Scientist: The target is a bacterial protein containing a transglycosylase SLT domain: MFDRIRVHPELALSEGNSIAFAVRKTSPELNAALDEFLAKRRTGTLHGNMLINRYYRNLRFVTNATAEAERARFSELTELFRDNADEYGLDWLMIMAQGFQESRLDHSVISPAGAVGVMQLLPTTAADMGVDDVTVLEDNVLAGVRYVRYLMDNFFDEPALEPSERLLFALAAYNAGPGRVRQMRQAAAERGLDRNLWFNNVERIAAERIGRETVQYVANIYKYYVAYRLIVEQNLASEAAPE

The starting binder is a nanobody: EVQLVESGGGLVQPGGSLRLSCAASGFPNFRAGWIHWVRRAPGKGEELVARIFPYFGTTYYADSVKGRFTISADISKNTAYLQMNSLRVEDTAVYYCARVDYDPDAPLFQYSSDHWGQGTLVTVSS

Predicted starting complex, target first:
């Protein structure tokens, strides 16, 4: 039986402003990413912390009926995101995390500006992405995925950008516009920051010039991404066990 | 600088075919925006005939030309094409290639400017 990922509640408070997950076969970079993210959000202003708190509370006590219902709903959504993201060579967990940030995966959401559905797309943007009806869930996710890939390929296709950084810049551009993000990268270089890194580099210029929305947008997506990875790893361990 | 050059117009009989070309130069990213074919018939306003988004291959056609005209793009040559088949007298017009660029500073796609070629005349008559 494969040991599942464990969360120890006592470890959540072992260091002052840090929360750490103890996992057997862990990825140290996942723990480091969680610590870095939580350090940025250690005060009570974290709007996107609800998923992490829910995951923390639920991870250690998976039960029959509740786990089954949540697992079925999660599996249905993951198939949709996986199929569309894989077609475009994107990390489907990151795209699903983006969908959560945009709408909490609620396809009924329409913004005051007219952005529609899970990926919060304007109908005109979705049409440009070759999608007929942005109000259909599958089309909405497809259009969002195509827009992220389009941003990566046409605004952030540089040899100096690592693939993970290209995706982070594309996510920032999804929220703030690709031109603003490219301007922030140039400004970061002029300030002696690394224009090829989002976190702690271009992010700082964005906070100063266009405000906290885009900074929180990318940070929250990364937080949800890490949480989704832990859920998926636990689910794979559980599926390997039941013989 | 940005330039669009149309070619391939001419005189053709009803039922005939022509292939128009739109050669683009000076655009930093040809594939990343719409290329339009727009026509203006004598005494009439502008009519969008077809458009293509080369990066995705997405196309759009006016009802008046569906099934007869085909728009395509060759990204390696920065060129869009309009294949016109089964031509009718009412297709007689000056055909313009136009490029619509997006505002890269907007959070979502917004159009910021148009670029137009000089046009190519298509005459369909017996």
């Amino acid at each position: 039986m494969f040991d599942r990922i464990r969360v120890h509640p006592e470890l959540a408070l072992s260091e002052g402003n840090s929360i750490a997950f103890a996992v057997r076969k862990t990825s140290p970079e996942l723990n480091a990413a969680l610590d870095e993210f939580l350090a940025k959000r250690r005060t009570g202003t974290l709007h996107g912390n609800m998923l992490i708190n829910r995951y923390y509370r639920n991870l250690r006590f998976v039960t029959n009926a509740t786990a089954e219902a949540e697992r079925a709903r999660f599996s249905e959504l993951t198939e949709l995101f996986r199929d569309n993201a894989d077609e475009y060579g994107l990390d489907w967990l990151m795209i699903m995390a983006q969908g959560f940030q945009e709408s909490r995966l609620d396809h009924s959401v329409i913004s005051p500006a007219g952005a529609v559905g899970v990926m919060q797309l304007l109908p005109t943007t979705a049409a440009d992405m070759g999608v007929d009806d942005v109000t259909v869930l599958e089309d909405n996710v497809l259009a969002g995925v195509r827009y992220v890939r389009y941003l990566m390929d046409n605004f952030f296709d540089e040899p100096a950008l690592e693939p993970s950084e290209r995706l982070l810049f594309a996510l920032a551009a999804y929220n703030a516009g690709p031109g603003r993000v490219r301007q922030m990268r140039q400004a970061a270089a002029e300030r002696g920051l690394d224009r090829n890194l989002w976190f702690n580099n271009v992010e700082r210029i964005a906070a100063e010039r266009i405000g906290r929305e885009t900074v929180q947008y990318v940070a929250n997506i990364y937080k949800y991404y890490v949480a989704y990875r832990l859920i998926v790893e636990q689910n794979l361990a559980s599926e390997a066990a039941p013989e | 600088e940005v330039q669009l050059v149309e070619s391939g117009g001419g005189l053709v009989q009803p039922g005939g075919s022509l292939r128009l070309s739109c050669a683009a130069s000076g655009f930093p990213n040809f594939r990343a925006g719409w290329i339009h074919w727009v026509r203006r018939a004598p005494g009439k306003g502008e009519e969008l005939v077809a458009r293509i988004f080369p990066y995705f291959g997405t196309t759009y056609y006016a009802d008046s030309v569906k099934g007869r005209f085909t728009i395509s793009a060759d990204i390696s040559k920065n060129t869009a094409y309009l294949q016109m088949n089964s031509l009718r007298v009412e297709d007689t017009a000056v055909y313009y290639c136009a490029r619509v660029d997006y505002d890269p500073d907007a959070p979502l796609f917004q159009y910021s400017s148009d670029h137009w070629g000089q046009g190519t005349l298509v005459t369909v008559s017996s």

Where does it sit?

Colleague: On a largely helical surface that includes target D128, Y150, D153 and N154. Numbering is sequential along each chain, not an antibody scheme. All structures and binding changes here are computed, not measured.

Scientist: In the binder's CDR2, Y55 lies against target Y150 and hydrogen-bonds to D153, while F56 contacts target M129, R146 and Y150. Can I order Y55P/F56Q without losing binding?

Colleague: No, predicted binding drops sharply, and no reliable pose emerges. Removing both aromatic rings probably sacrifices packing around target Y150.

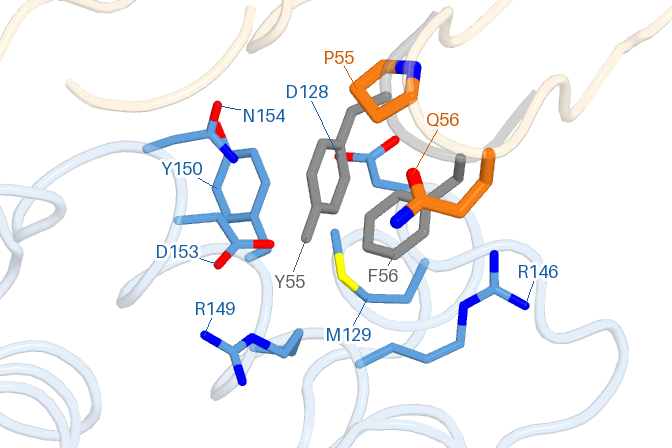
Y55P/F56Q overlaid on the earlier pose near target M129, Y150 and D153, with old side chains gray, new ones orange and target residues blue. Each close-up shows one of several predicted models, with close polar atoms joined by dashes; the discussion ignores those that don't recur across predictions.

Scientist: At those same contacts, does Y55R/F56Y bind more tightly or more loosely than the incumbent, our best design so far?

Colleague: Far more loosely, the prediction says, with no dependable pose. Arginine could in principle pair with target D153, so shape may matter more than charge here.

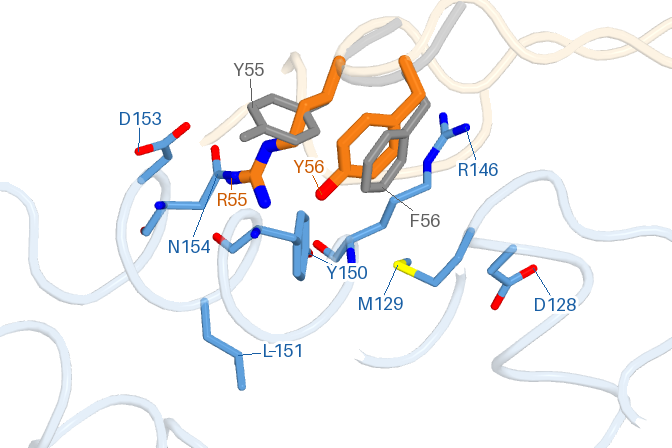
Y55R/F56Y overlaid on the earlier pose near target R146, Y150 and D153.

Scientist: Binder W34 touches and hydrogen-bonds to target D128. True or false: W34Y/Y55W binds less tightly.

Colleague: True, by a large predicted margin. Its placement is uncertain, but aromatic character alone seems insufficient for at least one position.

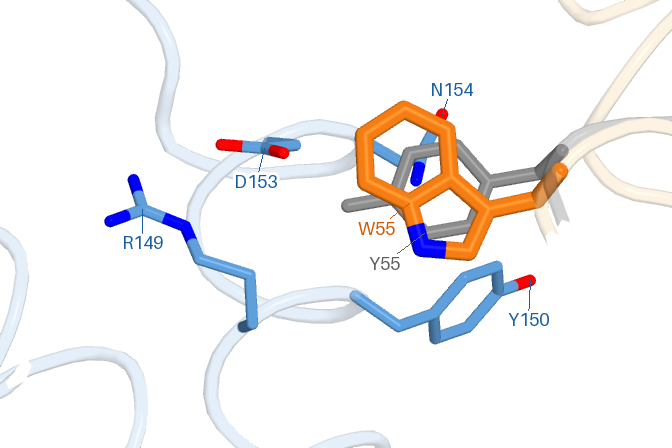
Y55W overlaid on the earlier pose near target Y150, D153 and N154.

Scientist: Binder T58 grazes target G130, and L108, in CDR3, rests against target L122. Tell me if T58N/L108Y compromises binding.

Colleague: It doesn't; predicted binding strengthens, making this the incumbent. The pose shifts, and N58 hydrogen-bonds to the target backbone at A127 and D128, while Y108 makes only glancing contact. The amide's bonds may help, though neither substitution is tested alone.

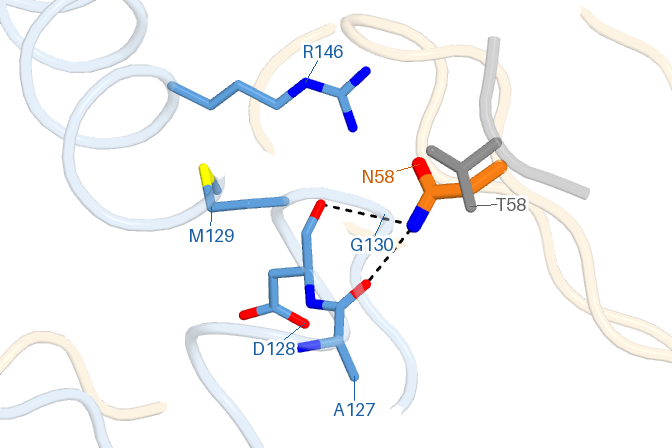
T58N beside target A127, D128 and G130.

Scientist: Binder P104 meets target G179 and R180; binder F109 contacts target Y147, Y150 and P178. Is P104D/F109L an upgrade or a downgrade?

Colleague: A predicted upgrade, and both are kept. D104 touches target F155 and forms a backbone hydrogen bond with G179. L109 nestles against target D128 and both tyrosines. Binder P107 also gains contacts, suggesting that CDR3 settles more favorably.

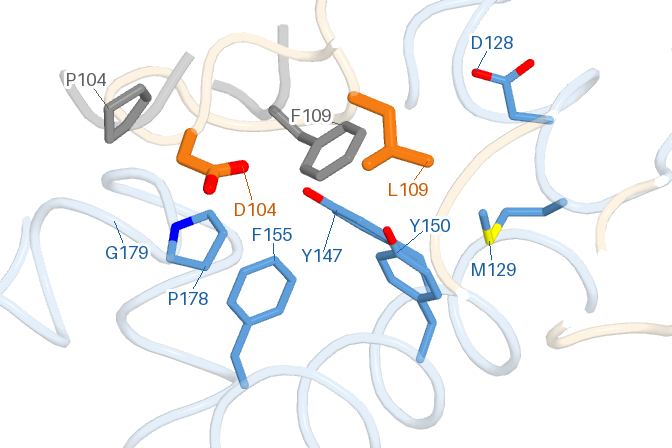
P104D/F109L among target Y147, Y150, F155 and G179.

Scientist: Binder R31, in CDR1, hydrogen-bonds to target D153 and N154. Binder Y108 now contacts target Q120, L121, L122, T125 and Y147. Categorise R31P/Y108R: affinity-enhancing, reducing or neutral.

Colleague: Affinity-reducing, as modelled. R108 forms a salt bridge with target E102, but P31 has no lasting contact, and binder N29 loses a bond to target N154. The CDR1 losses may outweigh the new bridge.

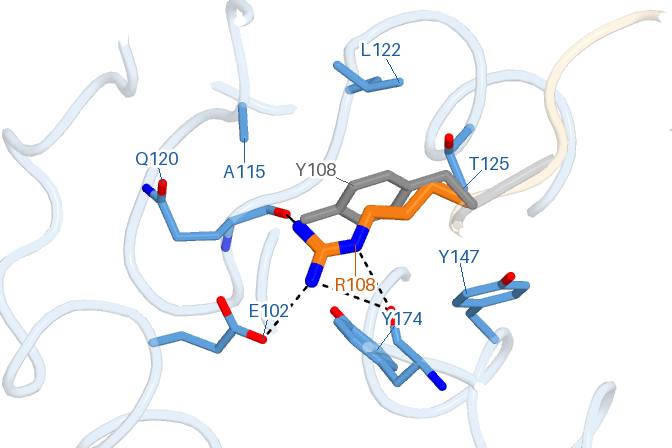
Y108R near target E102, Q120 and Y174.

Scientist: Can I order R31K/D104P without risking binding? It replaces that same arginine and the aspartate beside target F155 and G179.

Colleague: No, expect a steep drop, with no trustworthy pose. Earlier incumbents tolerate P104, so lysine may fail to reproduce arginine's hydrogen bonds, but this trial cannot separate the two.

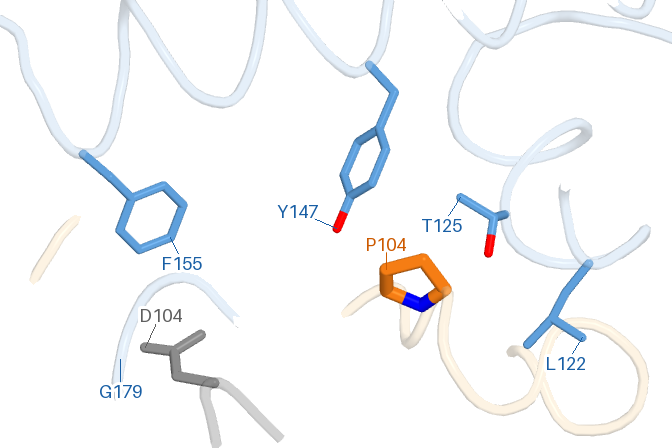
D104P overlaid on the earlier pose near target F155 and G179.

Scientist: Binder P107 rests against target N175 and A176, while binder Y111 has no persistent partner. Does P107K/Y111D bind more tightly or more loosely?

Colleague: More tightly in the prediction, so it becomes the incumbent. K107 stays against target N175 and adds a salt bridge to E213. That pairing may help, although D111, still without steady contact, could act indirectly.

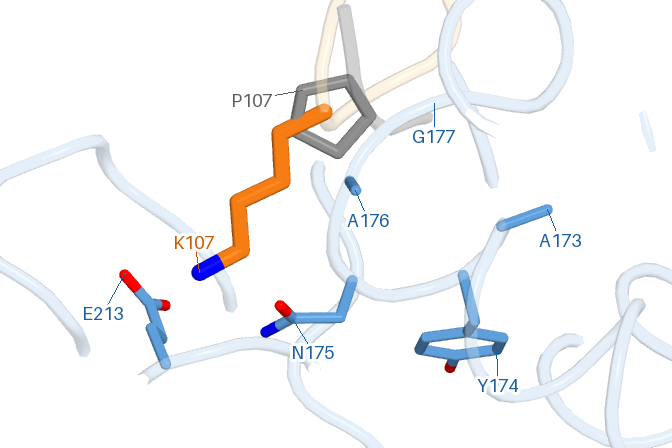
P107K near target N175, A176 and E213.

Scientist: K107P/Y108L replaces that lysine and the tyrosine now against target A115 and L122. True or false: it binds less tightly.

Colleague: True, computed binding is much weaker. Neither new residue holds a target contact. Both occur in the starting binder, so their fit probably depends on the surrounding sequence.

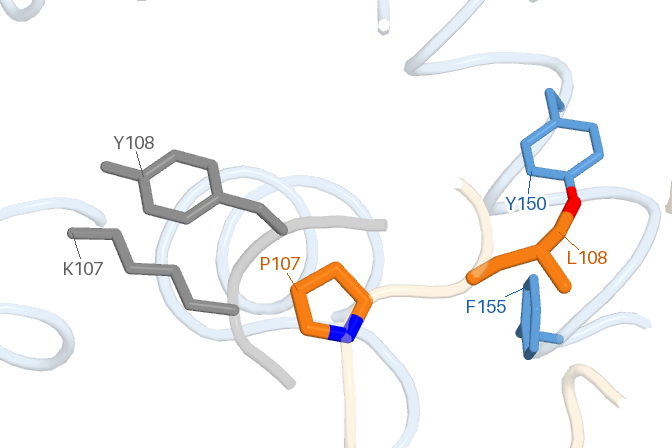
K107P/Y108L near target Y150 and F155, with the old binder overlaid on the new pose.

Scientist: Binder F53 leans on target Y150, and K107 still pairs with target E213. Tell me if F53L/K107P compromises binding.

Colleague: Yes, severely, according to the prediction. L53 only brushes target D128, while P107 meets target G177 and R180. Losing the ring against Y150 plausibly contributes.

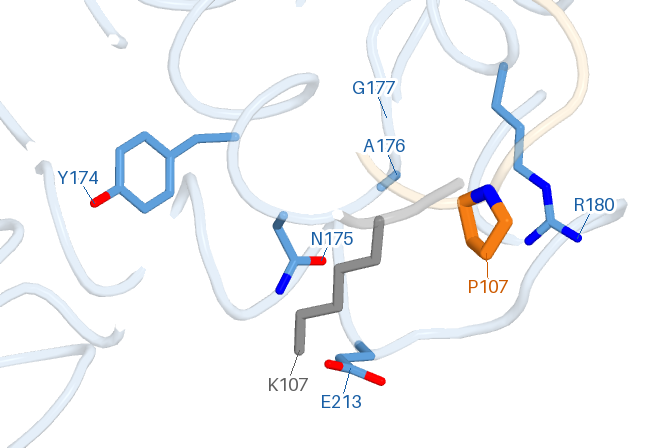
K107P near target G177, R180 and E213.

Scientist: Again starting from the lysine at target E213 and the tyrosine at target A115 and L122, is K107P/Y108Q an upgrade or a downgrade?

Colleague: A predicted upgrade, and the new incumbent. P107 returns to target N175 and A176. Q108 hydrogen-bonds to the target's Q120 and L122 backbones and to T125 and Y147, although binder N58 loses its bonds. This differs from the K107P/Y108L variant only at 108, so glutamine accounts for the gap between them, probably because its amide satisfies polar groups that leucine cannot.

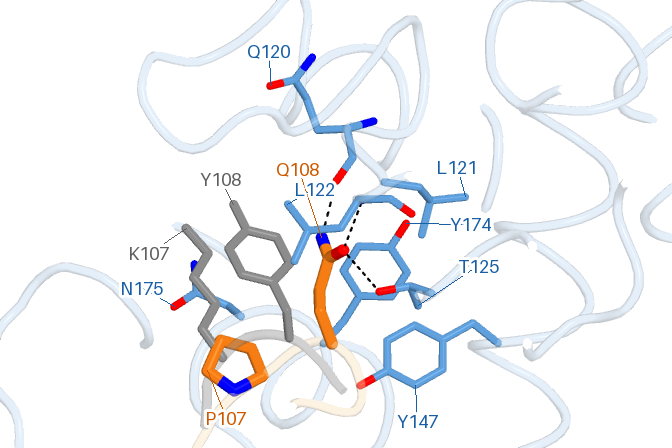
K107P/Y108Q among target Q120, L122, T125 and N175.

Scientist: Binder N29 hydrogen-bonds to target N154, and L109 sits against target T125, Y147 and Y150. How would you categorise N29D/L109I?

Colleague: Strongly affinity-reducing, as computed. D29 disengages, perhaps because aspartate lacks asparagine's side-chain hydrogen-bond donor. I109 keeps both tyrosines and reaches target F155 and P178, but binder Q108 loses its backbone bond to target Y147. Either substitution could be responsible.

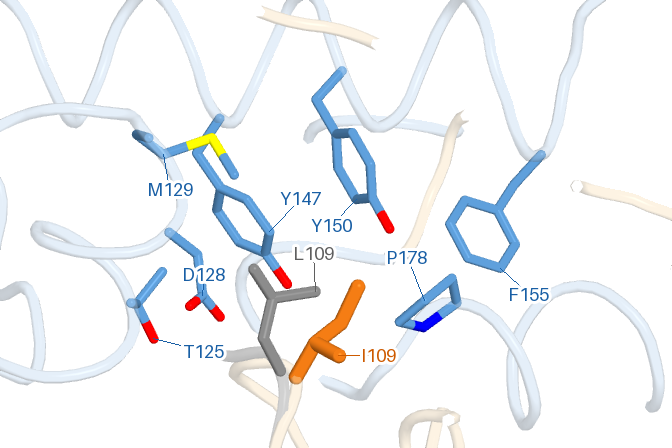
L109I among target Y147, Y150, F155 and P178.

Scientist: Binder R51 has no stable contact, while Q108 has its network around target T125. Can I order R51H/Q108R and keep binding?

Colleague: No, predicted binding falls a long way. H51 remains unengaged, and R108 bridges to target E102 while retaining several hydrogen bonds. The contacts don't explain a loss this large.

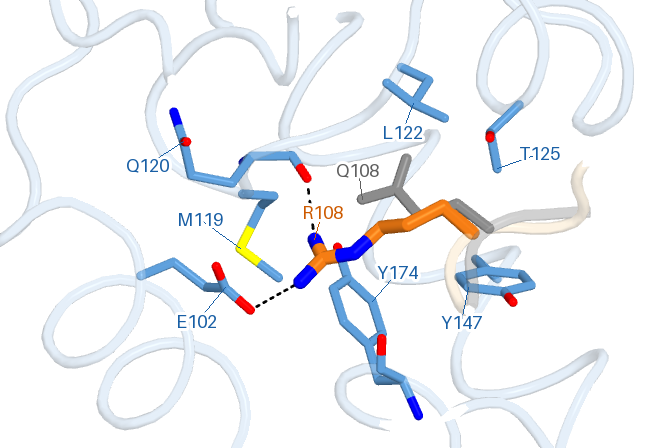
Q108R near target E102, Q120, T125 and Y174.

Scientist: Binder N58 now skims target D128 and G130, with P107 against target N175 and A176. Is N58L/P107L tighter or looser?

Colleague: Much looser, as modelled. L58 reaches target R146, and L107 retains target A176. Hydrogen bonds from binder N29 and W34 are lost or rearranged, suggesting a disturbance that spreads to CDR1.

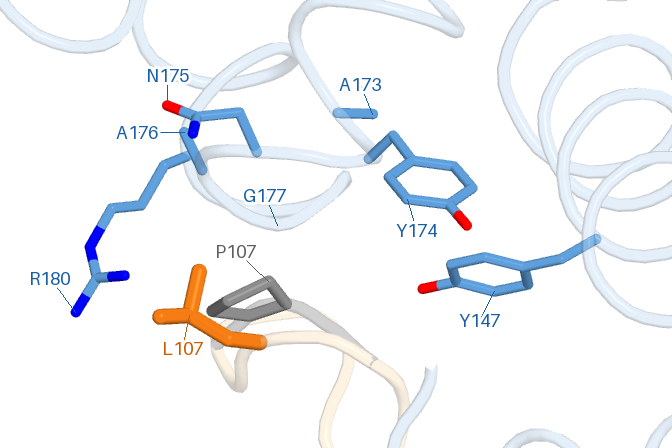
P107L near target N175, A176 and G177.

Scientist: At the same two positions, true or false: N58G/P107Q binds less tightly.

Colleague: True, the predicted loss is large. The pose shifts, G58 makes little contact, and Q107 occupies the spot around target Q120 and T125 that binder Q108 fills in the incumbent. Binder N29 and R31 lose hydrogen bonds, a likely cost of that shift.

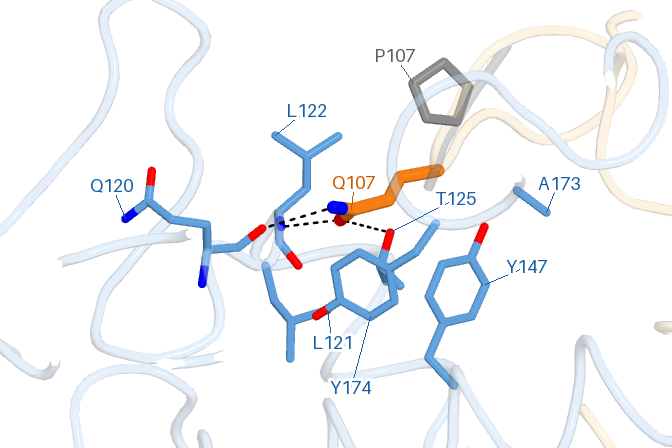
P107Q among target Q120, L122, T125 and Y147.

Scientist: Which design ranks highest overall?

Colleague: The one carrying T58N/P104D/L108Q/F109L/Y111D relative to the start. It has a confidently modelled interface and far better predicted binding: EVQLVESGGGLVQPGGSLRLSCAASGFPNFRAGWIHWVRRAPGKGEELVARIFPYFGNTYYADSVKGRFTISADISKNTAYLQMNSLRVEDTAVYYCARVDYDDDAPQLQDSSDHWGQGTLVTVSS

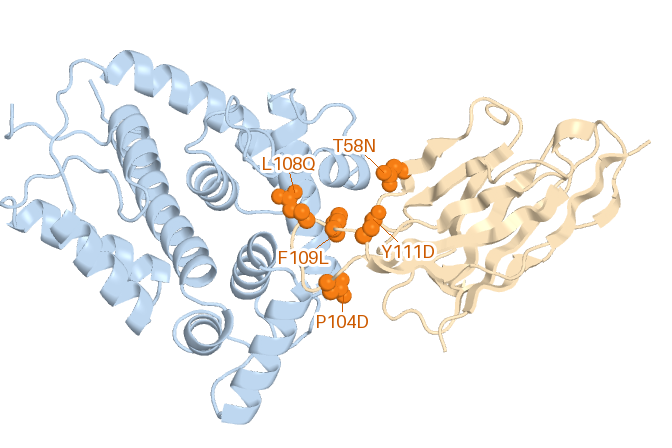
The final complex, with the target pale blue, the binder pale orange and side chains that differ from the start as orange spheres.

Scientist: What does this target want from a binder?

Colleague: The predictions favor aromatic packing by binder F53, Y55 and F56 around target Y150, flanked by hydrogen-bond donors: binder N29 and R31 toward the target's D153–N154 patch, and binder W34 and Y102 toward target D128. In CDR3, they favor D104 near target G179, compact P107 against target N175 and A176, and hydrophobic L109 beside target Y147 and Y150. The clearest single preference is glutamine over leucine at binder 108, offering a neutral amide to the target's loop backbone.

Because substitutions come in pairs, the warnings are less specific. The predictions disfavor variants that alter the aromatic cluster, replace the CDR1 donors, or change binder 58 and 107 together. A new salt bridge is no guarantee either: both variants with arginine at binder 108 reach target E102, yet both rank below their incumbents.